User: What is the target, and where does the binder sit on it?

Advisor: It is a biliverdin-producing heme oxygenase from Bacteroidota, possibly one domain of the full protein. The site is a mostly helical surface that mixes polar and hydrophobic side chains.

User: Here are the sequences.

Target: MLSEELKSKTATNHQQLEKKMIYSIRMMRDANDYASLLQLFYSYFGGLEHLIKLHINTDILPDYAKRRKADQLASDLLALSAPVPSLAEAEYLPEITNDAQALGATYVIEGSTLGGQIIKKILGKQLGIDDDRVISFFNGYGENTNSMWDNFKNAIDKNSDIETYETVIAAANETFQKLSEWFDIHYEFIK

Starting 92-residue minibinder: MSEKEKKKLEEKIRELIDFLLALVFYWEEKYEIDFEEVLKVIREAKKADIKDVKEYLEKILEIIEDMEEEDPATIKTIKEAIEEILEVLKKL

In silico complex, binder last:
Amino acid sequence: MLSEELKSKTATNHQQLEKKMIYSIRMMRDANDYASLLQLFYSYFGGLEHLIKLHINTDILPDYAKRRKADQLASDLLALSAPVPSLAEAEYLPEITNDAQALGATYVIEGSTLGGQIIKKILGKQLGIDDDRVISFFNGYGENTNSMWDNFKNAIDKNSDIETYETVIAAANETFQKLSEWFDIHYEFIK
Amino acid sequence: MSEKEKKKLEEKIRELIDFLLALVFYWEEKYEIDFEEVLKVIREAKKADIKDVKEYLEKILEIIEDMEEEDPATIKTIKEAIEEILEVLKKL
């Protein structure tokens, strides 16, 4: 099944990204630092989304239009009275030139909704942030987050051709790798 | 080594322990891995005097060694985070 191969074959890049993300979150001290994290995600996921929409195959993922979009990050930033940044340039994003690559990138975005509920808990404890208007991106689909993820996995397992699996997996891995590099550029913890 | 340099290293160690706690908490919740004993020992390390931190970190390494076959990528990354703390401790 494609969803099982994606999980196992992207695990290393996924865990390395999560390590960087959690480190960045632990360094946040206030709402301004939180806004900076949202800006980092908006630039990357917004740019990624622009590429995905050109290639995503709705025969494989019929509910793509209902999936969470980067405009949630823009809404959260506006609620914080923080500027919405420009989108990341193509050189910072994975290659997306076909529907299999778009699907691989979408896997990364949709998988991030599971982690978002945990990030929400951390933000509440660490910064006292509990206003739903500024954490809507991390809230994912709310109580429907697990079912939306299960439906995503079922759709790709049912509708994807096995001959595309390597391309989907490679694109997911590149998406994780490029996001890791995006953290390195914008989070100065290596400095 | 000056007292200023020693204090900076101690602050770095505390920062890395806090990071380790958050990382393991995140992975326990997300992947439904039973890290309860690991989290308990990390919390003890967080409260410990710097000179005692190494023993707690070594205890965590022993616990997660038994878990490696179940979650190789997660355990490898936790080991790397612990080894980073141990490297900073060597400088003291």
């Amino acid at each position: 099944m494609l969803s099982e191969e994606l999980k196992s074959k992207t695990a290393t890049n996924h865990q390395q990204l999560e390590k960087k993300m959690i480190y960045s979150i632990r360094m946040m001290r206030d709402a301004n630092d939180y806004a900076s994290l949202l800006q980092l995600f908006y630039s990357y996921f917004g740019g990624l989304e622009h590429l995905i929409k050109l290639h995503i195959n709705t025969d494989i993922l019929p509910d793509y239009a209902k999936r969470r979009k980067a405009d949630q990050l823009a809404s959260d930033l506006l609620a914080l009275s923080a500027p919405v940044p420009s989108l990341a340039e193509a050189e910072y994003l994975p290659e997306i030139t076909n529907d299999a690559q778009a699907l691989g990138a979408t896997y990364v975005i949709e998988g991030s909704t599971l982690g978002g509920q945990i990030i929400k808990k951390i933000l509440g404890k660490q910064l006292g942030i509990d206003d739903d208007r500024v954490i809507s991106f991390f809230n994912g689909y709310g109580e429907n987050t697990n079912s939306m993820w299960d439906n995503f996995k079922n759709a790709i397992d049912k509708n994807s051709d096995i001959e595309t699996y390597e391309t989907v997996i490679a694109a997911a891995n590149e998406t994780f790798q490029k996001l890791s590099e995006w953290f390195d550029i914008h989070y100065e913890f290596i400095k | 080594m000056s007292e200023k340099e020693k204090k900076k290293l101690e602050e770095k160690i505390r920062e890395l322990i806090d990071f380790l706690l958050a990382l393991v908490f995140y992975w326990e919740e997300k992947y439904e891995i039973d890290f309860e004993e690991v989290l308990k020992v990390i919390r003890e390390a967080k409260k410990a005097d710097i000179k005692d931190v190494k023993e707690y970190l070594e205890k965590i390494l022993e616990i997660i060694e038994d878990m490696e076959e179940e979650d190789p990528a997660t355990i490898k990354t936790i080991k790397e985070a612990i080894e980073e703390i141990l490297e900073v401790l060597k400088k003291l």

How do they meet?

Advisor: The binder's helix 1 lies across target Q15, E18, K19, I22, Y23, R26 and I118, and its helix 4 adds contacts around target A11 to K19. All structures and binding effects here are computed, not measured in a laboratory. Each round compares a substitution in the binder with the template, the best design so far.

User: Summarise the binding consequence of L23W, in helix 1.

Advisor: Reduced binding is predicted. Binder L23 rests against target K19 and I22. Tryptophan keeps both and adds a hydrogen bond to the K19 backbone, but binder E15 loses target Y23 and M27, and binder F19 loses K19. The bulky ring may displace its neighbours.

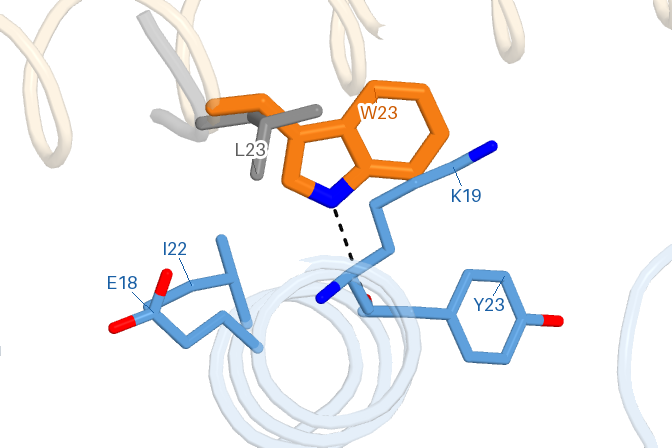
L23W beside target K19 and I22, with the old side chain gray, the new one orange and target residues blue. Dashes in these pictures mark polar contacts in a single prediction; some don't hold up in repeat predictions, and the text doesn't count them.

User: With K30H, also in helix 1, would the binder hold on more firmly?

Advisor: No, far less firmly, by prediction. Binder K30 forms a salt bridge with target E18, hydrogen-bonds to H14 and leans on I118. Histidine replaces these with a hydrogen bond to E18 and contact with L114. Shorter and mostly uncharged, it is probably a poor partner for the glutamate.

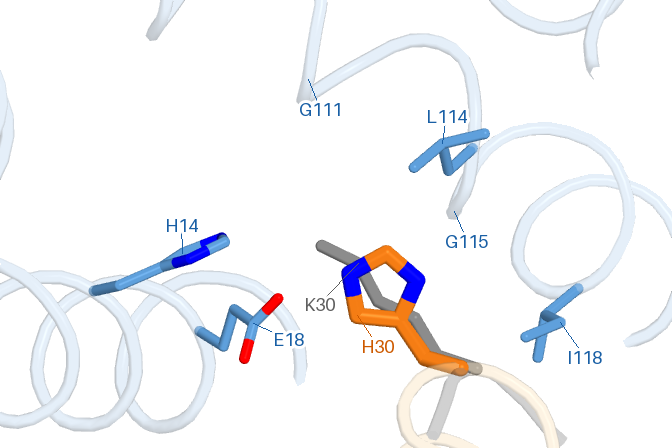
K30H with target H14, E18, L114 and I118.

User: I'm worried L23Y might wreck binding. Should I be?

Advisor: Yes, binding is predicted to worsen. Tyrosine touches target K19 and I22 as leucine does, yet binder E15 and F19 lose the same contacts as with tryptophan. An aromatic ring seems to fit badly here.

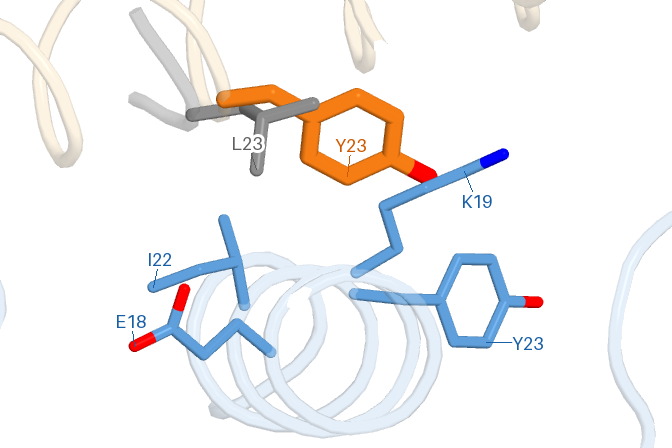
L23Y with target K19, I22 and Y23.

User: Would K30L bind better or worse than the template?

Advisor: Worse, in the model. Leucine keeps target I118 and picks up L114, but cannot form the salt bridge to E18 or the hydrogen bond to H14. Hydrophobic contact apparently does not make up for them.

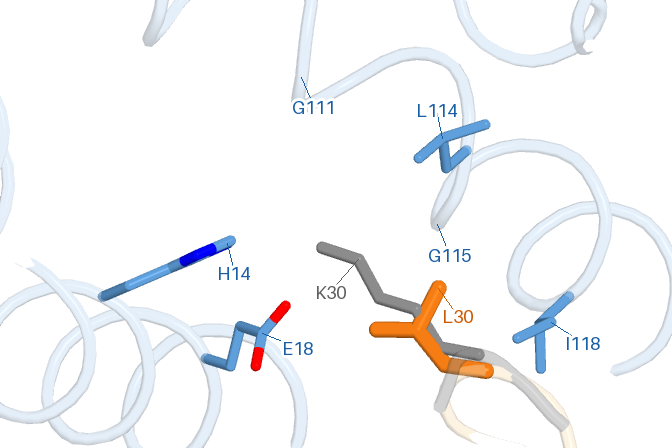
K30L among target H14, E18, L114 and I118.

User: Give a verdict on Y26I: tighter, looser or the same?

Advisor: Much looser, as computed. Binder Y26, in helix 1, nestles among target M21, I22, G115, I118 and I119 and hydrogen-bonds to E18. With isoleucine, no reliable bound arrangement emerges, so there are no new contacts to read. It likely lacks both the reach and the hydroxyl this pocket needs.

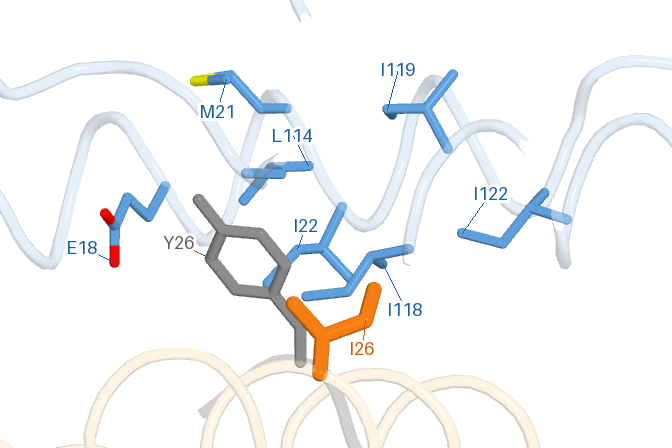
Y26I with target E18, M21, I22, I118 and I119.

User: What is the binding consequence of F25W, one position earlier?

Advisor: Enhanced binding is predicted. Binder F25 touches only target I118, whereas tryptophan extends to K121 and I122 too. The broader ring probably covers more of this largely hydrophobic patch. Binder K12 also gains a hydrogen bond to target Y23. F25W joins the template.

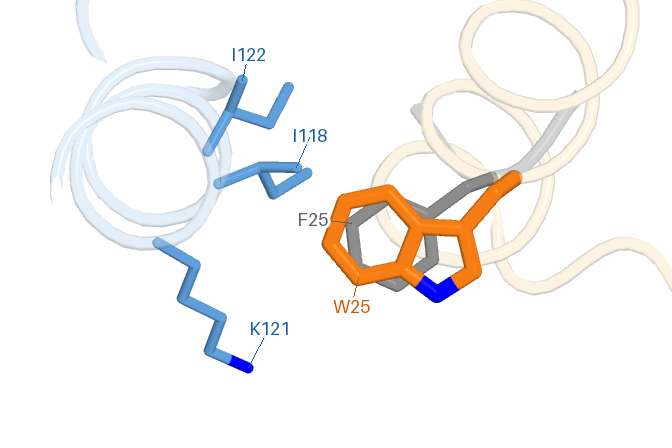
F25W against target I118, K121 and I122.

User: Would W27Y give a firmer hold?

Advisor: No, the expected hold is about as firm as before. Binder W27, in helix 1, lies against target Q15 and E18 and hydrogen-bonds to both. Tyrosine keeps the packing and bonds to the Q15 backbone instead. Either ring with a hydrogen-bond donor seems to serve, and the template keeps tryptophan.

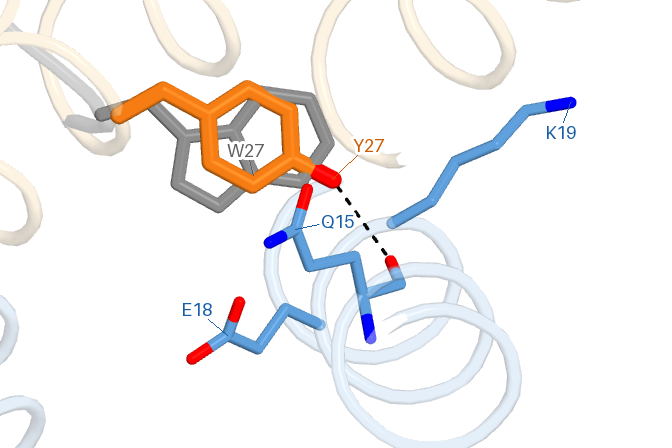
W27Y beside target Q15 and E18.

User: Should I worry about W27R?

Advisor: Yes, the prediction is weaker binding. Arginine hydrogen-bonds to target Q15 and forms a salt bridge with E18, but loses the ring's packing on E18. Elsewhere, binder D18 loses its salt bridge to target R26, and binder T77 leaves target K19. Polar bonds alone may not replace a flat aromatic face.

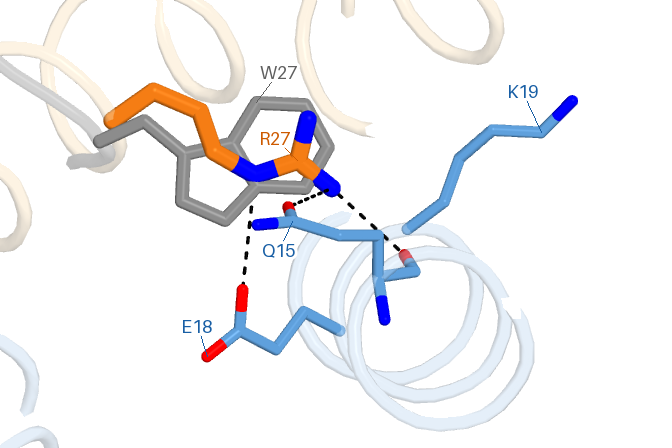
W27R with target Q15, E18 and K19.

User: Is Y26H better or worse than the template?

Advisor: Far worse, computationally. As with isoleucine, the model finds no trustworthy way to seat the binder. Histidine is aromatic and can hydrogen-bond, but is presumably too short to reach target E18 while filling tyrosine's space among I22, G115 and I118.

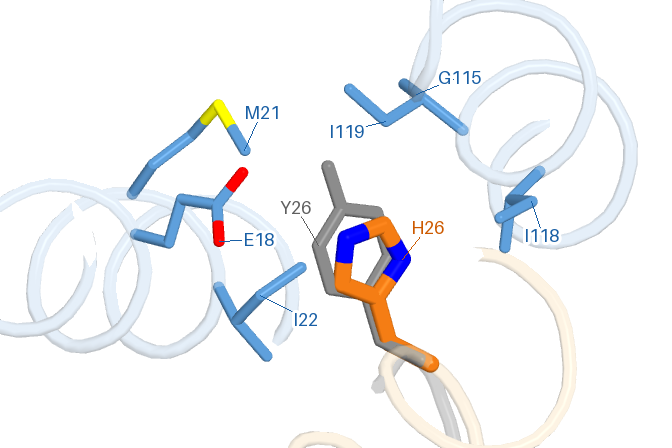
Y26H laid onto the earlier design's pose, with target E18, I22, G115 and I118.

User: Your verdict on Y31F: tighter, looser or the same?

Advisor: Tighter, by prediction. Binder Y31, in helix 1, touches target Q15 and hydrogen-bonds to E18. Phenylalanine keeps Q15 and gives up the bond, while binder E84 in helix 4 gains a salt bridge to target K19. The hydroxyl may be dispensable because binder Y26, W27 and K30 already engage E18, though the contacts do not fully explain the gain. Y31F is carried forward.

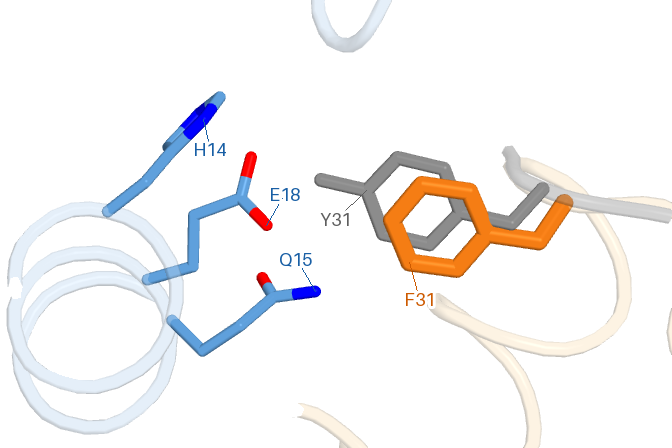
Y31F near target H14, Q15 and E18.

User: Sum up what W27F does to binding.

Advisor: It reduces predicted binding. Phenylalanine still touches target Q15, but loses E18 and tryptophan's hydrogen bonds. Taken with tyrosine and arginine, this suggests that binder position 27 needs a ring and a donor together.

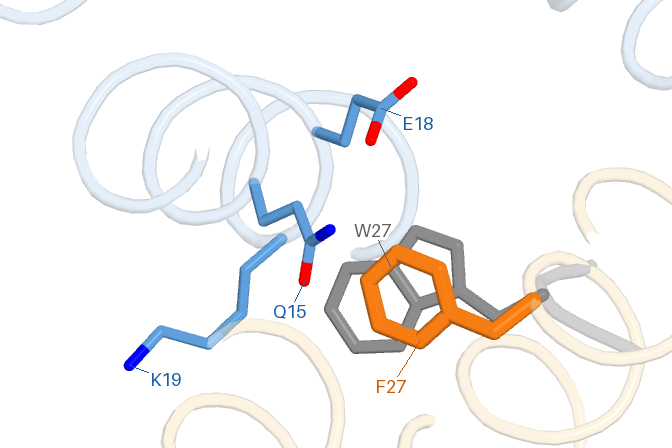
W27F with target Q15 and E18.

User: Would the binder grip more firmly with F19Q, in helix 1?

Advisor: Yes, more firmly, in the model. Binder F19 lies against target K19, I22 and Y23. Glutamine trades K19 and I22 for R26, keeps Y23 and hydrogen-bonds to its backbone. Nearby contacts rearrange: binder K12 and E15 let go of target Y23, E15 moves from M27 to I190, and binder L23 gains Y23. An amide able to bond to the backbone plausibly suits this spot better than a nonpolar ring. F19Q enters the template.

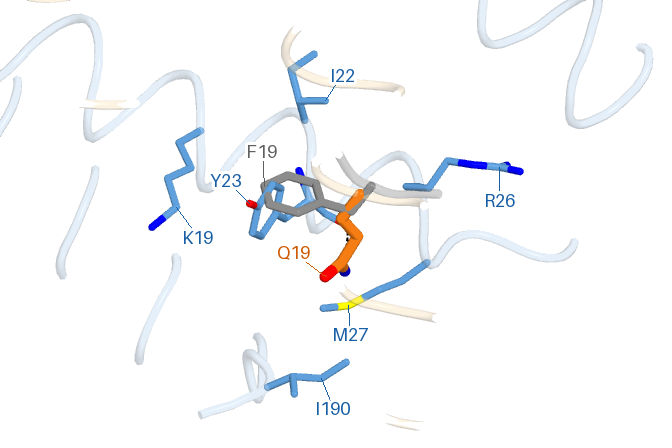
F19Q among target K19, I22, Y23 and R26.

User: Is L23F anything to worry about?

Advisor: Yes, binding is predicted to worsen greatly. Binder L23 now touches target K19, I22 and Y23, and phenylalanine keeps only K19. Binder D18 also loses target R26, and binder L16 loses I190. As with tryptophan and tyrosine, the ring probably disturbs how helix 1 sits.

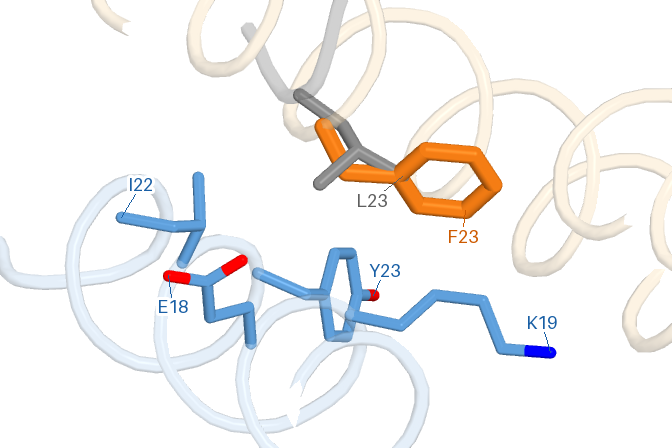
L23F with target K19, I22 and Y23.

User: Does D18Q, in helix 1, bind better or worse than the template?

Advisor: Neither; it is modelled as about the same. Binder D18 forms a salt bridge with target R26, which glutamine only grazes. That bridge seems to add little, perhaps because water competes for the charges. The template keeps aspartate.

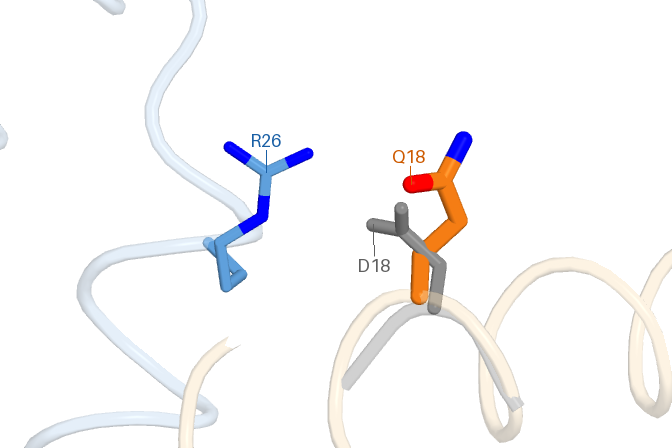
D18Q beside target R26.

User: And K91I, in helix 4: tighter, looser or the same?

Advisor: About the same, as predicted. Binder K91 only brushes target K191, and isoleucine makes no lasting contact. The position is probably too peripheral to matter, and lysine stays.

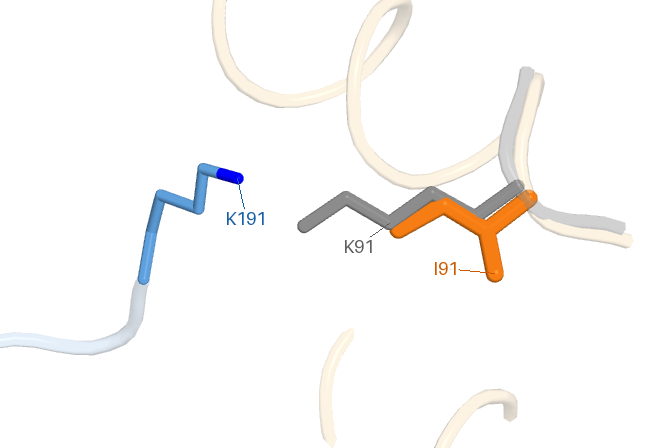
K91I near target K191.

User: What is the binding consequence of K30M?

Advisor: Sharply reduced binding is predicted. Binder K30 lies along target E18 and I118 and pairs its charge with E18. With methionine, the complex has no dependable predicted arrangement. Methionine is long and flexible like lysine but neutral, so, together with histidine and leucine, it points to the charge as what matters.

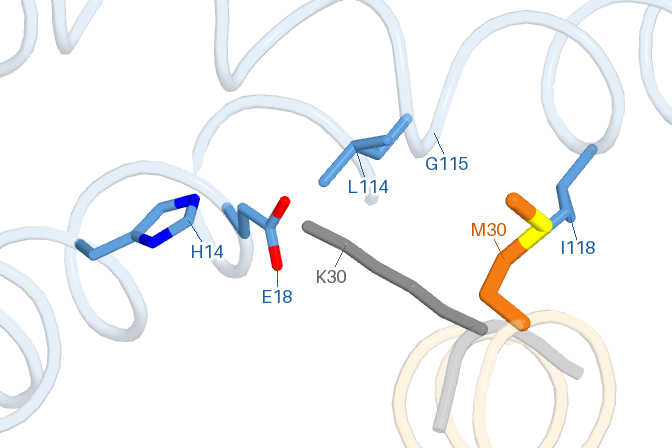
K30M laid onto the earlier design's pose, with target H14, E18 and I118.

User: Which design comes out best overall?

Advisor: The one carrying F19Q+F25W+Y31F. It is predicted to bind far better than the starting design, and its interface is modelled with confidence.

Final sequence: MSEKEKKKLEEKIRELIDQLLALVWYWEEKFEIDFEEVLKVIREAKKADIKDVKEYLEKILEIIEDMEEEDPATIKTIKEAIEEILEVLKKL

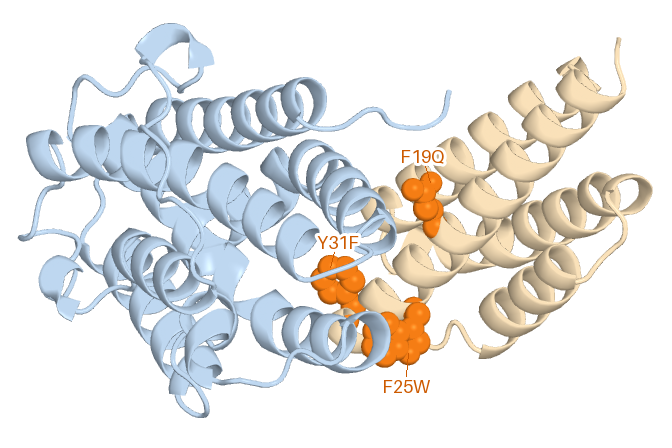
The whole final complex, with the target pale blue, the binder pale orange and the side chains that differ from the start as orange spheres.

User: So what does this target want from a binder?

Advisor: The predictions favor a helix anchored around target E18 and the hydrophobic patch of I22, I118 and I122. On the binder, that means tyrosine at 26 to fill the pocket and bond to E18, positively charged lysine at 30 to pair with E18, and an aromatic donor, tryptophan or tyrosine, at 27 against target Q15 and E18.

Around that core, they favor a broad tryptophan at binder position 25, phenylalanine at 31, compact leucine at 23 and glutamine at 19 to reach the backbone of target Y23. Binder positions 18 and 91 tolerate the substitutions tried.

They weigh against aromatic rings at binder position 23, shorter side chains at 26, a side chain lacking either ring or donor at 27, and loss of the charge at 30.